A glutamate sat in a target loop, immediately before a valine, offering a charge and a nonpolar surface side by side. It belonged to the DUF5655 domain-containing protein from Myxococcia, the target of a 65-residue, three-helix minibinder.

Target sequence: MESEIGRYFEGRLLETQQLLRAIYDMALGQGKDTCAWIDGRELVFGRGEPRGGRGFLRVIPGEVAAVLAFPMGHRIMDPKKKAKGPAGSQTSLSITHASQLDAYLRRMVESAYAHDG

Starting binder: SLSPNEIDILKDTARAAFRILRRHGQLPGLREKVVDIVERMSGQAFPDSLSRERIRELVEEVEAE

The predicted pose of the binder on its target:
Amino acid sequence: MESEIGRYFEGRLLETQQLLRAIYDMALGQGKDTCAWIDGRELVFGRGEPRGGRGFLRVIPGEVAAVLAFPMGHRIMDPKKKAKGPAGSQTSLSITHASQLDAYLRRMVESAYAHDG
Amino acid sequence: SLSPNEIDILKDTARAAFRILRRHGQLPGLREKVVDIVERMSGQAFPDSLSRERIRELVEEVEAE
């Protein structure tokens, strides 16, 4: 984990740090071409070296929750519509604990990675 | 002027804040501490954040659940 990103987790509650670390590991584990960077207040995951792009997953960390945003939300596998947003636009949802990174949510992220060009 | 989804995100934040603060024995001023946390989340996540009064109303709604 990059020291820049490790510093981004600093000072948060332990449960929230565990949540953010679980998200980070899951997103980077999608493929060897996955990279992470900070864009303003957001932790961004994308493919290849296009730093500054939208990425396939963006994370807004809070003190007790994380907002997961999917820039290509209209293309990902989300049949239960757990992430919401305007048609053709970014969708988002919140999670508050690492246990919510279940098979469904992991498949959403996997789908987002697969559709990122 | 937050969407229903954005309101739900703030309510989830409130629920988590109550749970965590109670677990850690942070009982004096609990509601106001939760309001502070939700207000900060609103400002970090959304460009058009809710007023503190509206955030308190959301927190009270969650507390009444």

All structures and effects on binding described here were computed, not measured.

The binder's first helix ran from target K84 and S92, past S94 and V64, to E15. Its second helix met that loop pair, E63 and V64, along with target V67, I60 and R41.

## Mutant 1

D12N/A16I/R40K was predicted to destabilize the complex severely, and no reliable pose emerged. Binder D12 had hydrogen-bonded to target S94, A16 had rested against V64 and T96, and R40 had paired with E63. The larger isoleucine may have crowded a close fit, but the mutations could not be separated.

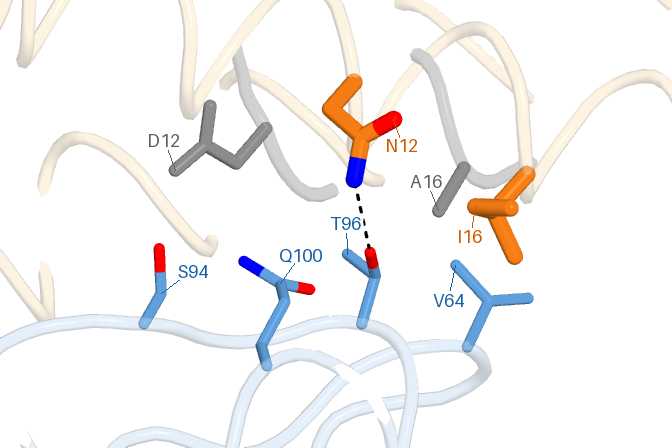
A16I and D12N near target V64, S94 and T96, with old side chains gray, new ones orange and target residues blue. Dashes in these pictures mark polar contacts in a single prediction; the text counts only contacts that most of the models share.

## Mutant 2

I9F/M41S was predicted to be very harmful. Both original side chains had lain against target V67, and I9 also against S94. With no dependable model of the complex, an oversized ring and the loss of methionine's nonpolar surface both remained possible causes.

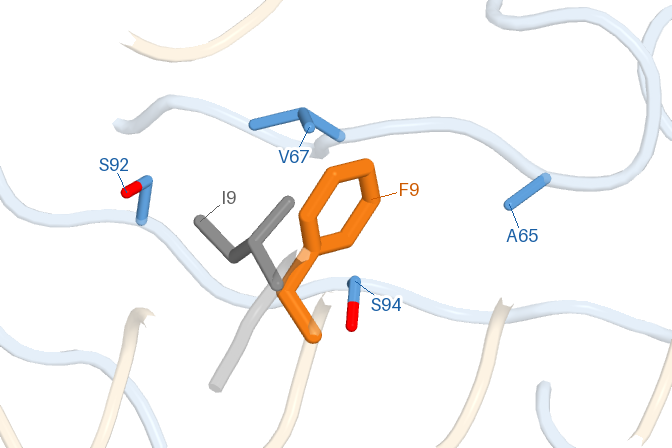
I9F with target A65, V67, S92 and S94.

## Mutant 3

R19K/R23K/R40F was predicted to destabilize the complex greatly, leaving its pose uncertain. Binder R19 and R23 had formed salt bridges with target E15, and R40 with E63. Lysine keeps the charge but has less reach than arginine, while phenylalanine cannot form a salt bridge at all.

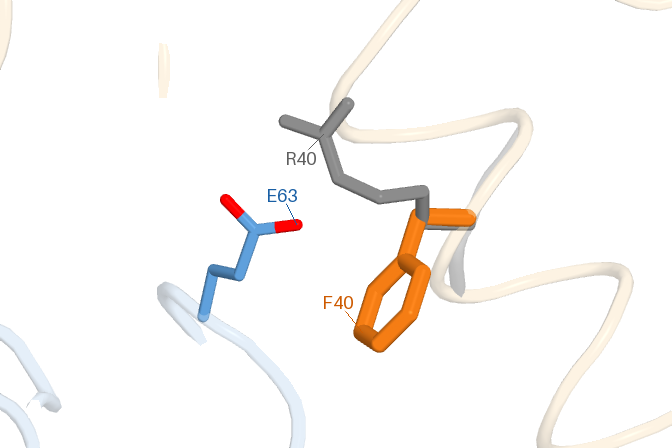
R40F beside target E63, overlaid on the earlier design's pose.

## Mutant 4

For D12Y/I37K/R40S, the prediction was again one of severe harm, without a trustworthy pose. A bulky ring replaced the aspartate bonded to target S94, a charge replaced the isoleucine against E63 and V64, and serine removed a bridge to E63. Any of these could have contributed.

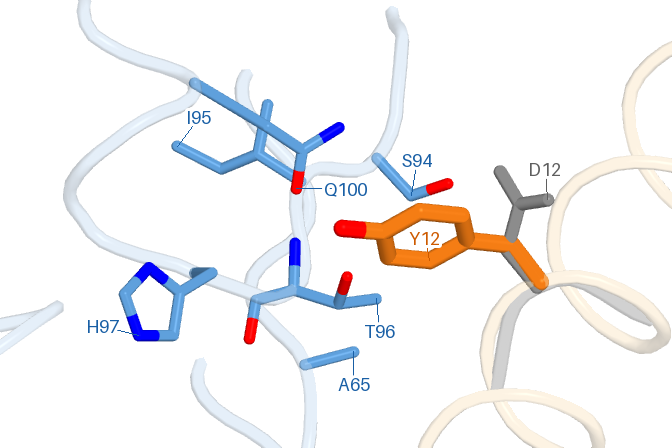
D12Y near target S94, T96 and H97, overlaid on the earlier design's pose.

## Mutant 5

N5H/T13V was predicted to stabilize the complex and became the running best. Histidine retained the contact with target K84 and the hydrogen bond to the S92 backbone, but lost asparagine's other bond to S92. Valine, like threonine, only grazed target V64 and A65. Binder A17 now reached V64 and M41 reached I60, while I9 left V67, so a small resettling may have explained the gain.

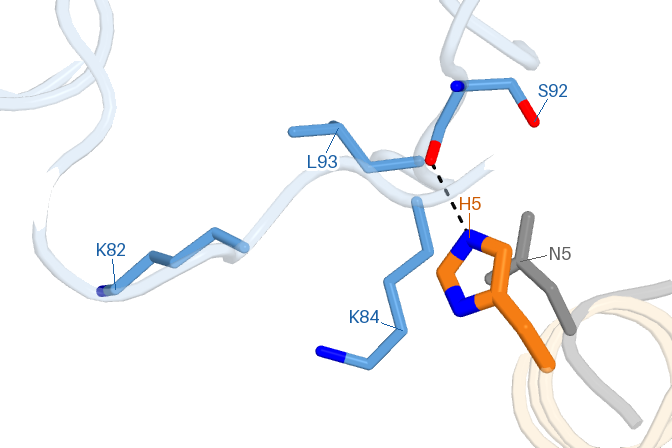
N5H with target K82, K84, S92 and L93.

## Mutant 6

I9F/A16P/A17V was predicted to be highly harmful, and the binder could not be placed with confidence. I9 had contacted target L93 and S94, while both alanines had faced V64. Besides the added bulk, proline at 16 would be expected to disrupt the first helix.

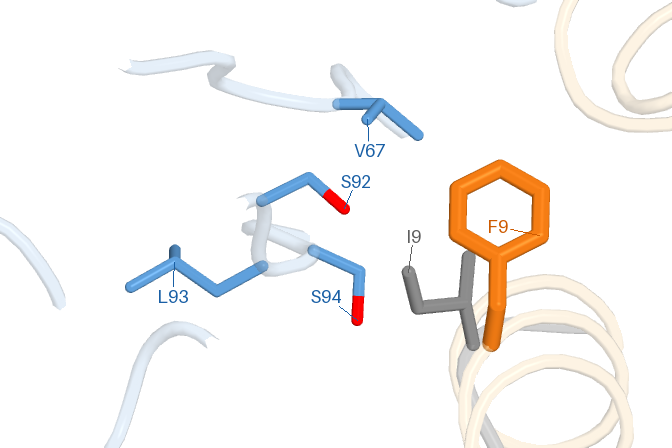
I9F near target V67, L93 and S94, overlaid on the earlier design's pose.

## Mutant 7

A17G/E53D was predicted to be helpful, and both mutations were carried forward. Glycine gave up most of alanine's contact with target V64, and position 53 had no lasting target contact in either form. Binder R19 gained a hydrogen bond to the backbone of target T96, while M41 lost I60. Removing the methyl group perhaps let the helix settle differently, although its effect was not isolated.

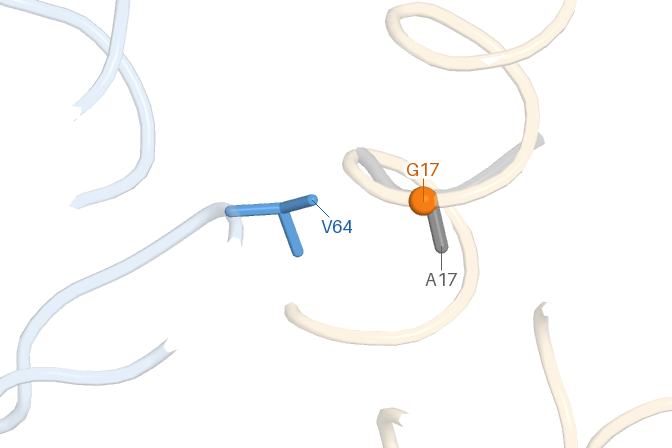
A17G beside target V64.

## Mutant 8

L21Y/Q44D/S51P was predicted to stabilize the complex further and took over as the running best. Whereas leucine had made no stable target contact, tyrosine lay against target L13 and E63 and hydrogen-bonded to the latter. Aspartate kept glutamine's contact with target R41 and added a salt bridge. Binder K33 replaced R40 as the charged partner of E63, and P51 stayed off the interface. The new polar pairings were the likeliest source of the gain.

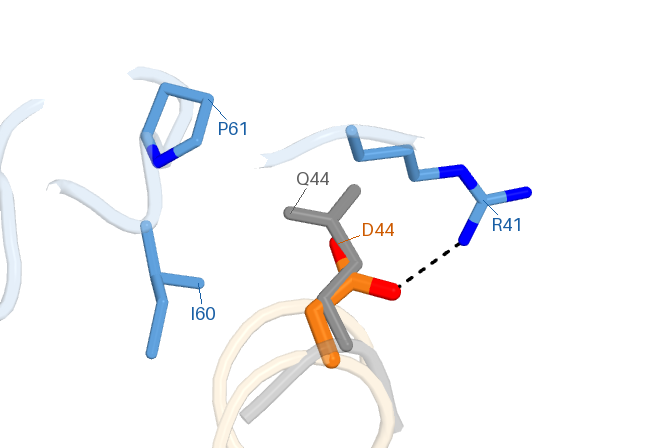
Q44D with target R41, I60 and P61.

## Mutant 9

R19Y/D44L/A45L was predicted to be harmful. Y19 lost arginine's bond to the target T96 backbone, and L44 touched R41 without pairing with its charge. Binder Y21 also left E63, and I9 left L93. L45 extended from target I60 to V67, M41 met G62 and R40 regained E63, but these additions apparently did not compensate.

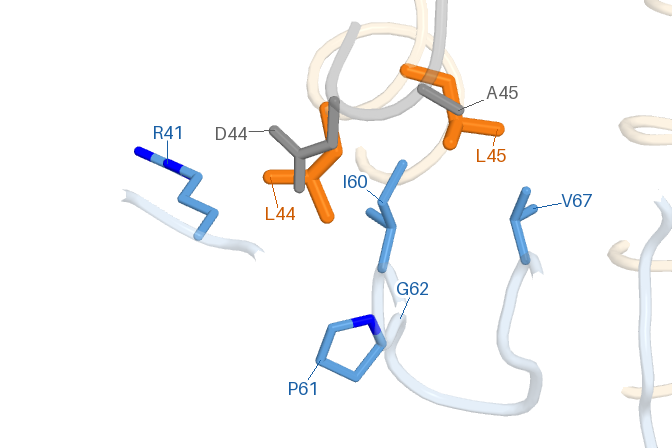
D44L and A45L with target R41, I60 and V67.

## Mutant 10

G17A/Y21L/D44A was predicted to destabilize the complex. Alanine at 17 again rested on target V64, but leucine lost tyrosine's contacts with L13 and E63, and A44 scarcely reached R41. The bond from binder R19 to T96 disappeared, R40 replaced K33 at E63, and M41 returned to I60. This reversal was consistent with the earlier gains having come from positions 17, 21 and 44.

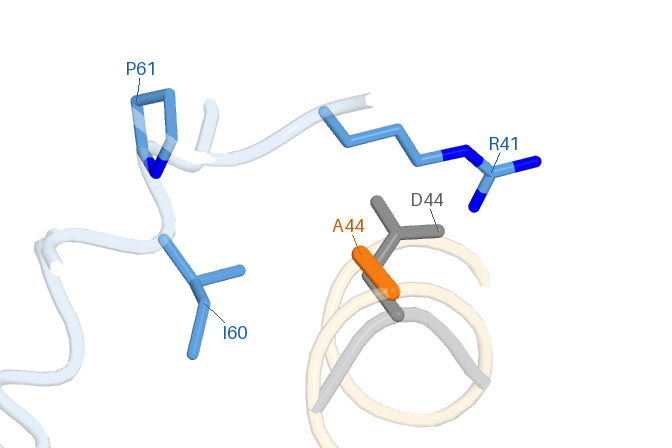
D44A with target R41, I60 and P61.

## Mutant 11

R54D/E60A was predicted to be harmless but brought no gain, so the running best stood. Both positions lay in the binder's third helix and had no persistent target contact before or after, which probably explained why even a charge reversal was tolerated.

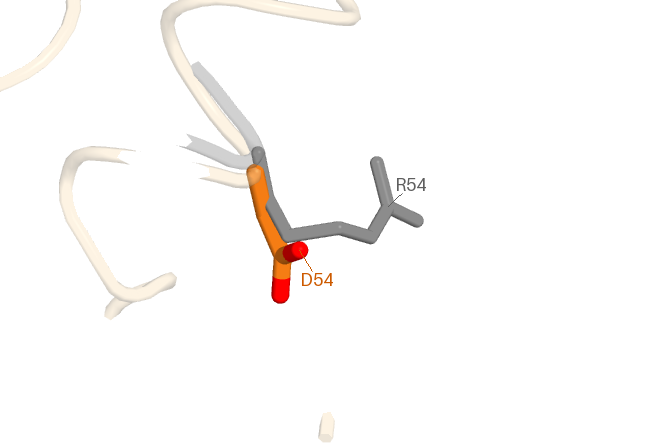
R54D, with no target residue close enough to be drawn.

## Mutant 12

H24R/L50M/E61R left predicted stability essentially unchanged and was not kept. Binder H24 had hydrogen-bonded to target E15, whereas arginine merely brushed L13. Positions 50 and 61 stayed clear of the target, and binder A45 gained a contact with V67. The histidine's bond thus appeared dispensable.

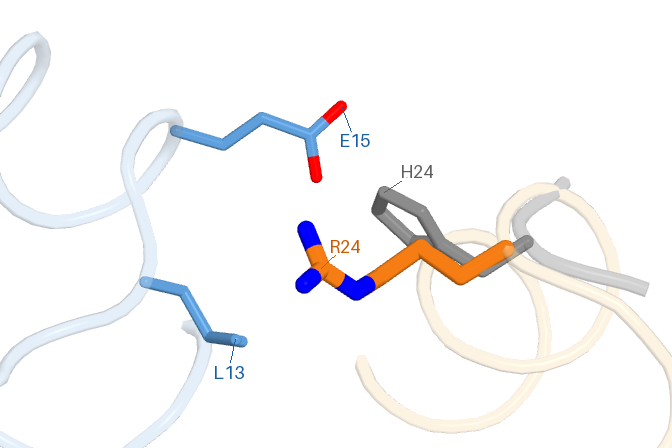
H24R with target L13 and E15.

## Mutant 13

H5Y/E6Q/G17A was predicted to be harmful. Tyrosine lay against target K84 and G85 but lacked histidine's bond to the S92 backbone, and position 6 remained uninvolved. A17 again met V64, while binder I37 lost V64 and K33 lost E63, despite new contacts from I9 to S92 and M41 to I60. Either the missing backbone bond or the restored methyl group could have been responsible.

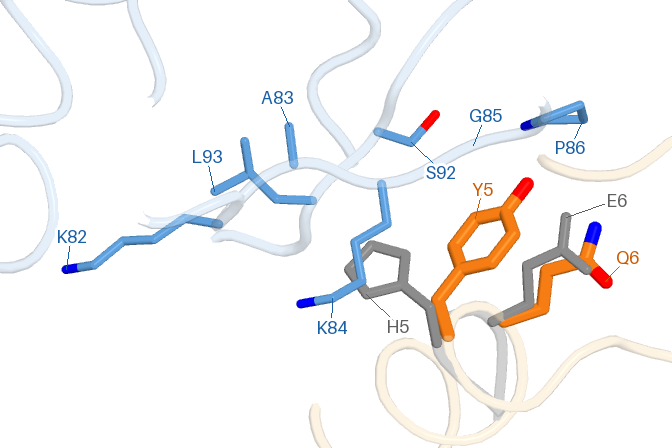
H5Y and E6Q near target K84, G85 and S92.

## Mutant 14

With D12S/R23E, the complex was predicted to be destabilized. Serine preserved the hydrogen bond to target S94, but glutamate at 23 replaced the salt bridge to E15 with a nearby like charge. Repulsion was therefore the more plausible cause.

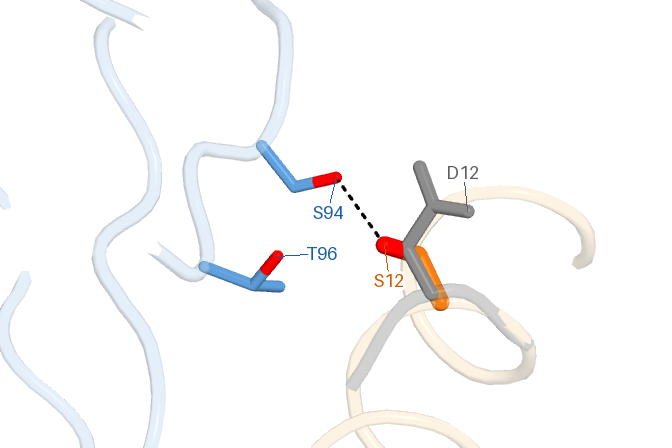
D12S with target S94 and T96.

## Mutant 15

H24R/K33R was predicted to be neutral and was not adopted. R24 again exchanged the bond to target E15 for a glancing contact with L13. R33 maintained the salt bridge to E63, suggesting that either basic residue could serve there.

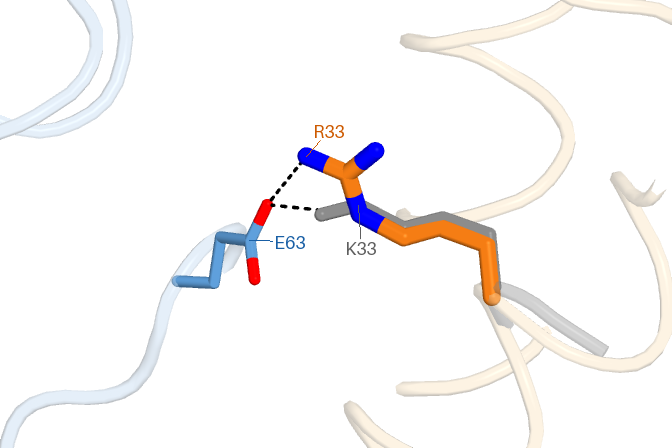
K33R beside target E63.

## Mutant 16

I9L/Y21S/I37K was predicted to destabilize the complex sharply and yielded no credible pose. It reshaped the side chain against target L93 and S94, removed the ring against L13 and E63, and again put lysine where isoleucine had contacted E63 and V64. The individual costs remained unresolved.

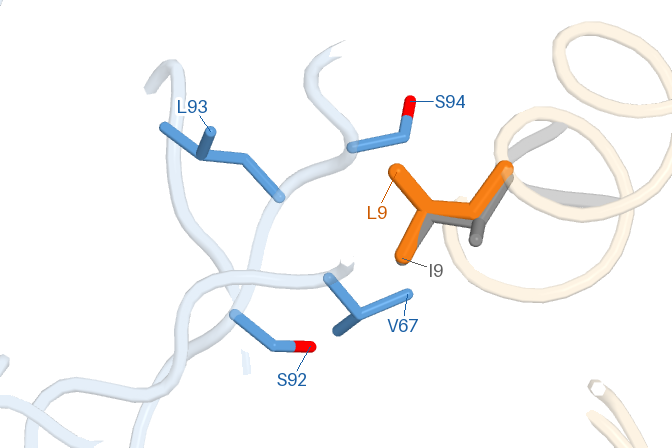
I9L near target V67, L93 and S94, overlaid on the earlier design's pose.

## What the target favored

The best design overall was mutant 8, carrying N5H/T13V/A17G/L21Y/Q44D/S51P/E53D. It was predicted to form a far more stable complex than the starting binder, with a confidently modelled interface.

Final binder: SLSPHEIDILKDVARAGFRIYRRHGQLPGLREKVVDIVERMSGDAFPDSLPRDRIRELVEEVEAE

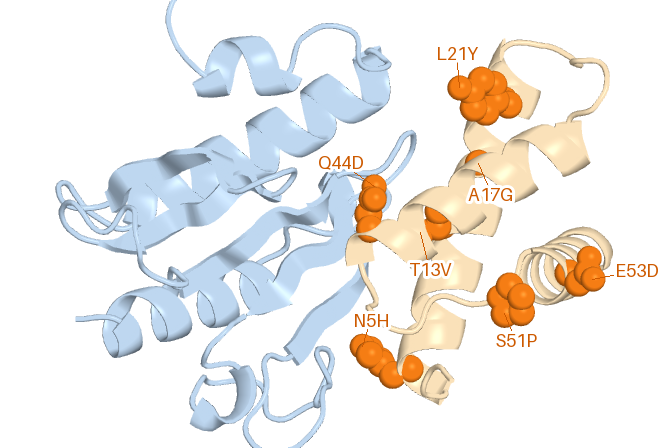
The final complex, with the target pale blue, the binder pale orange and side chains that differ from the start as orange spheres.

The predictions favored nonpolar contacts bordered by matched charges and hydrogen bonds. Around target V64, they favored small binder residues, A16 and G17, alongside the aliphatic I20 and I37. Binder I9 covered target L93 and S94, M41 covered V67, and A45 covered I60.

Target E63 was best served by tyrosine at binder position 21 with lysine or arginine at 33, E15 by arginine at 23, and R41 by aspartate at 44. Binder H5 and R19 bonded to the target backbone at S92 and T96, and a small polar residue at 12 bonded to S94. Position 24 and the third-helix positions tested appeared tolerant.

The predictions argued against an acid facing target E15, loss of the acid facing R41, and removal of binder Y21. Replacing I9, enlarging A16 or putting lysine at 37 always accompanied a large predicted loss. Because every mutant combined several mutations, these preferences remained inferences about individual positions.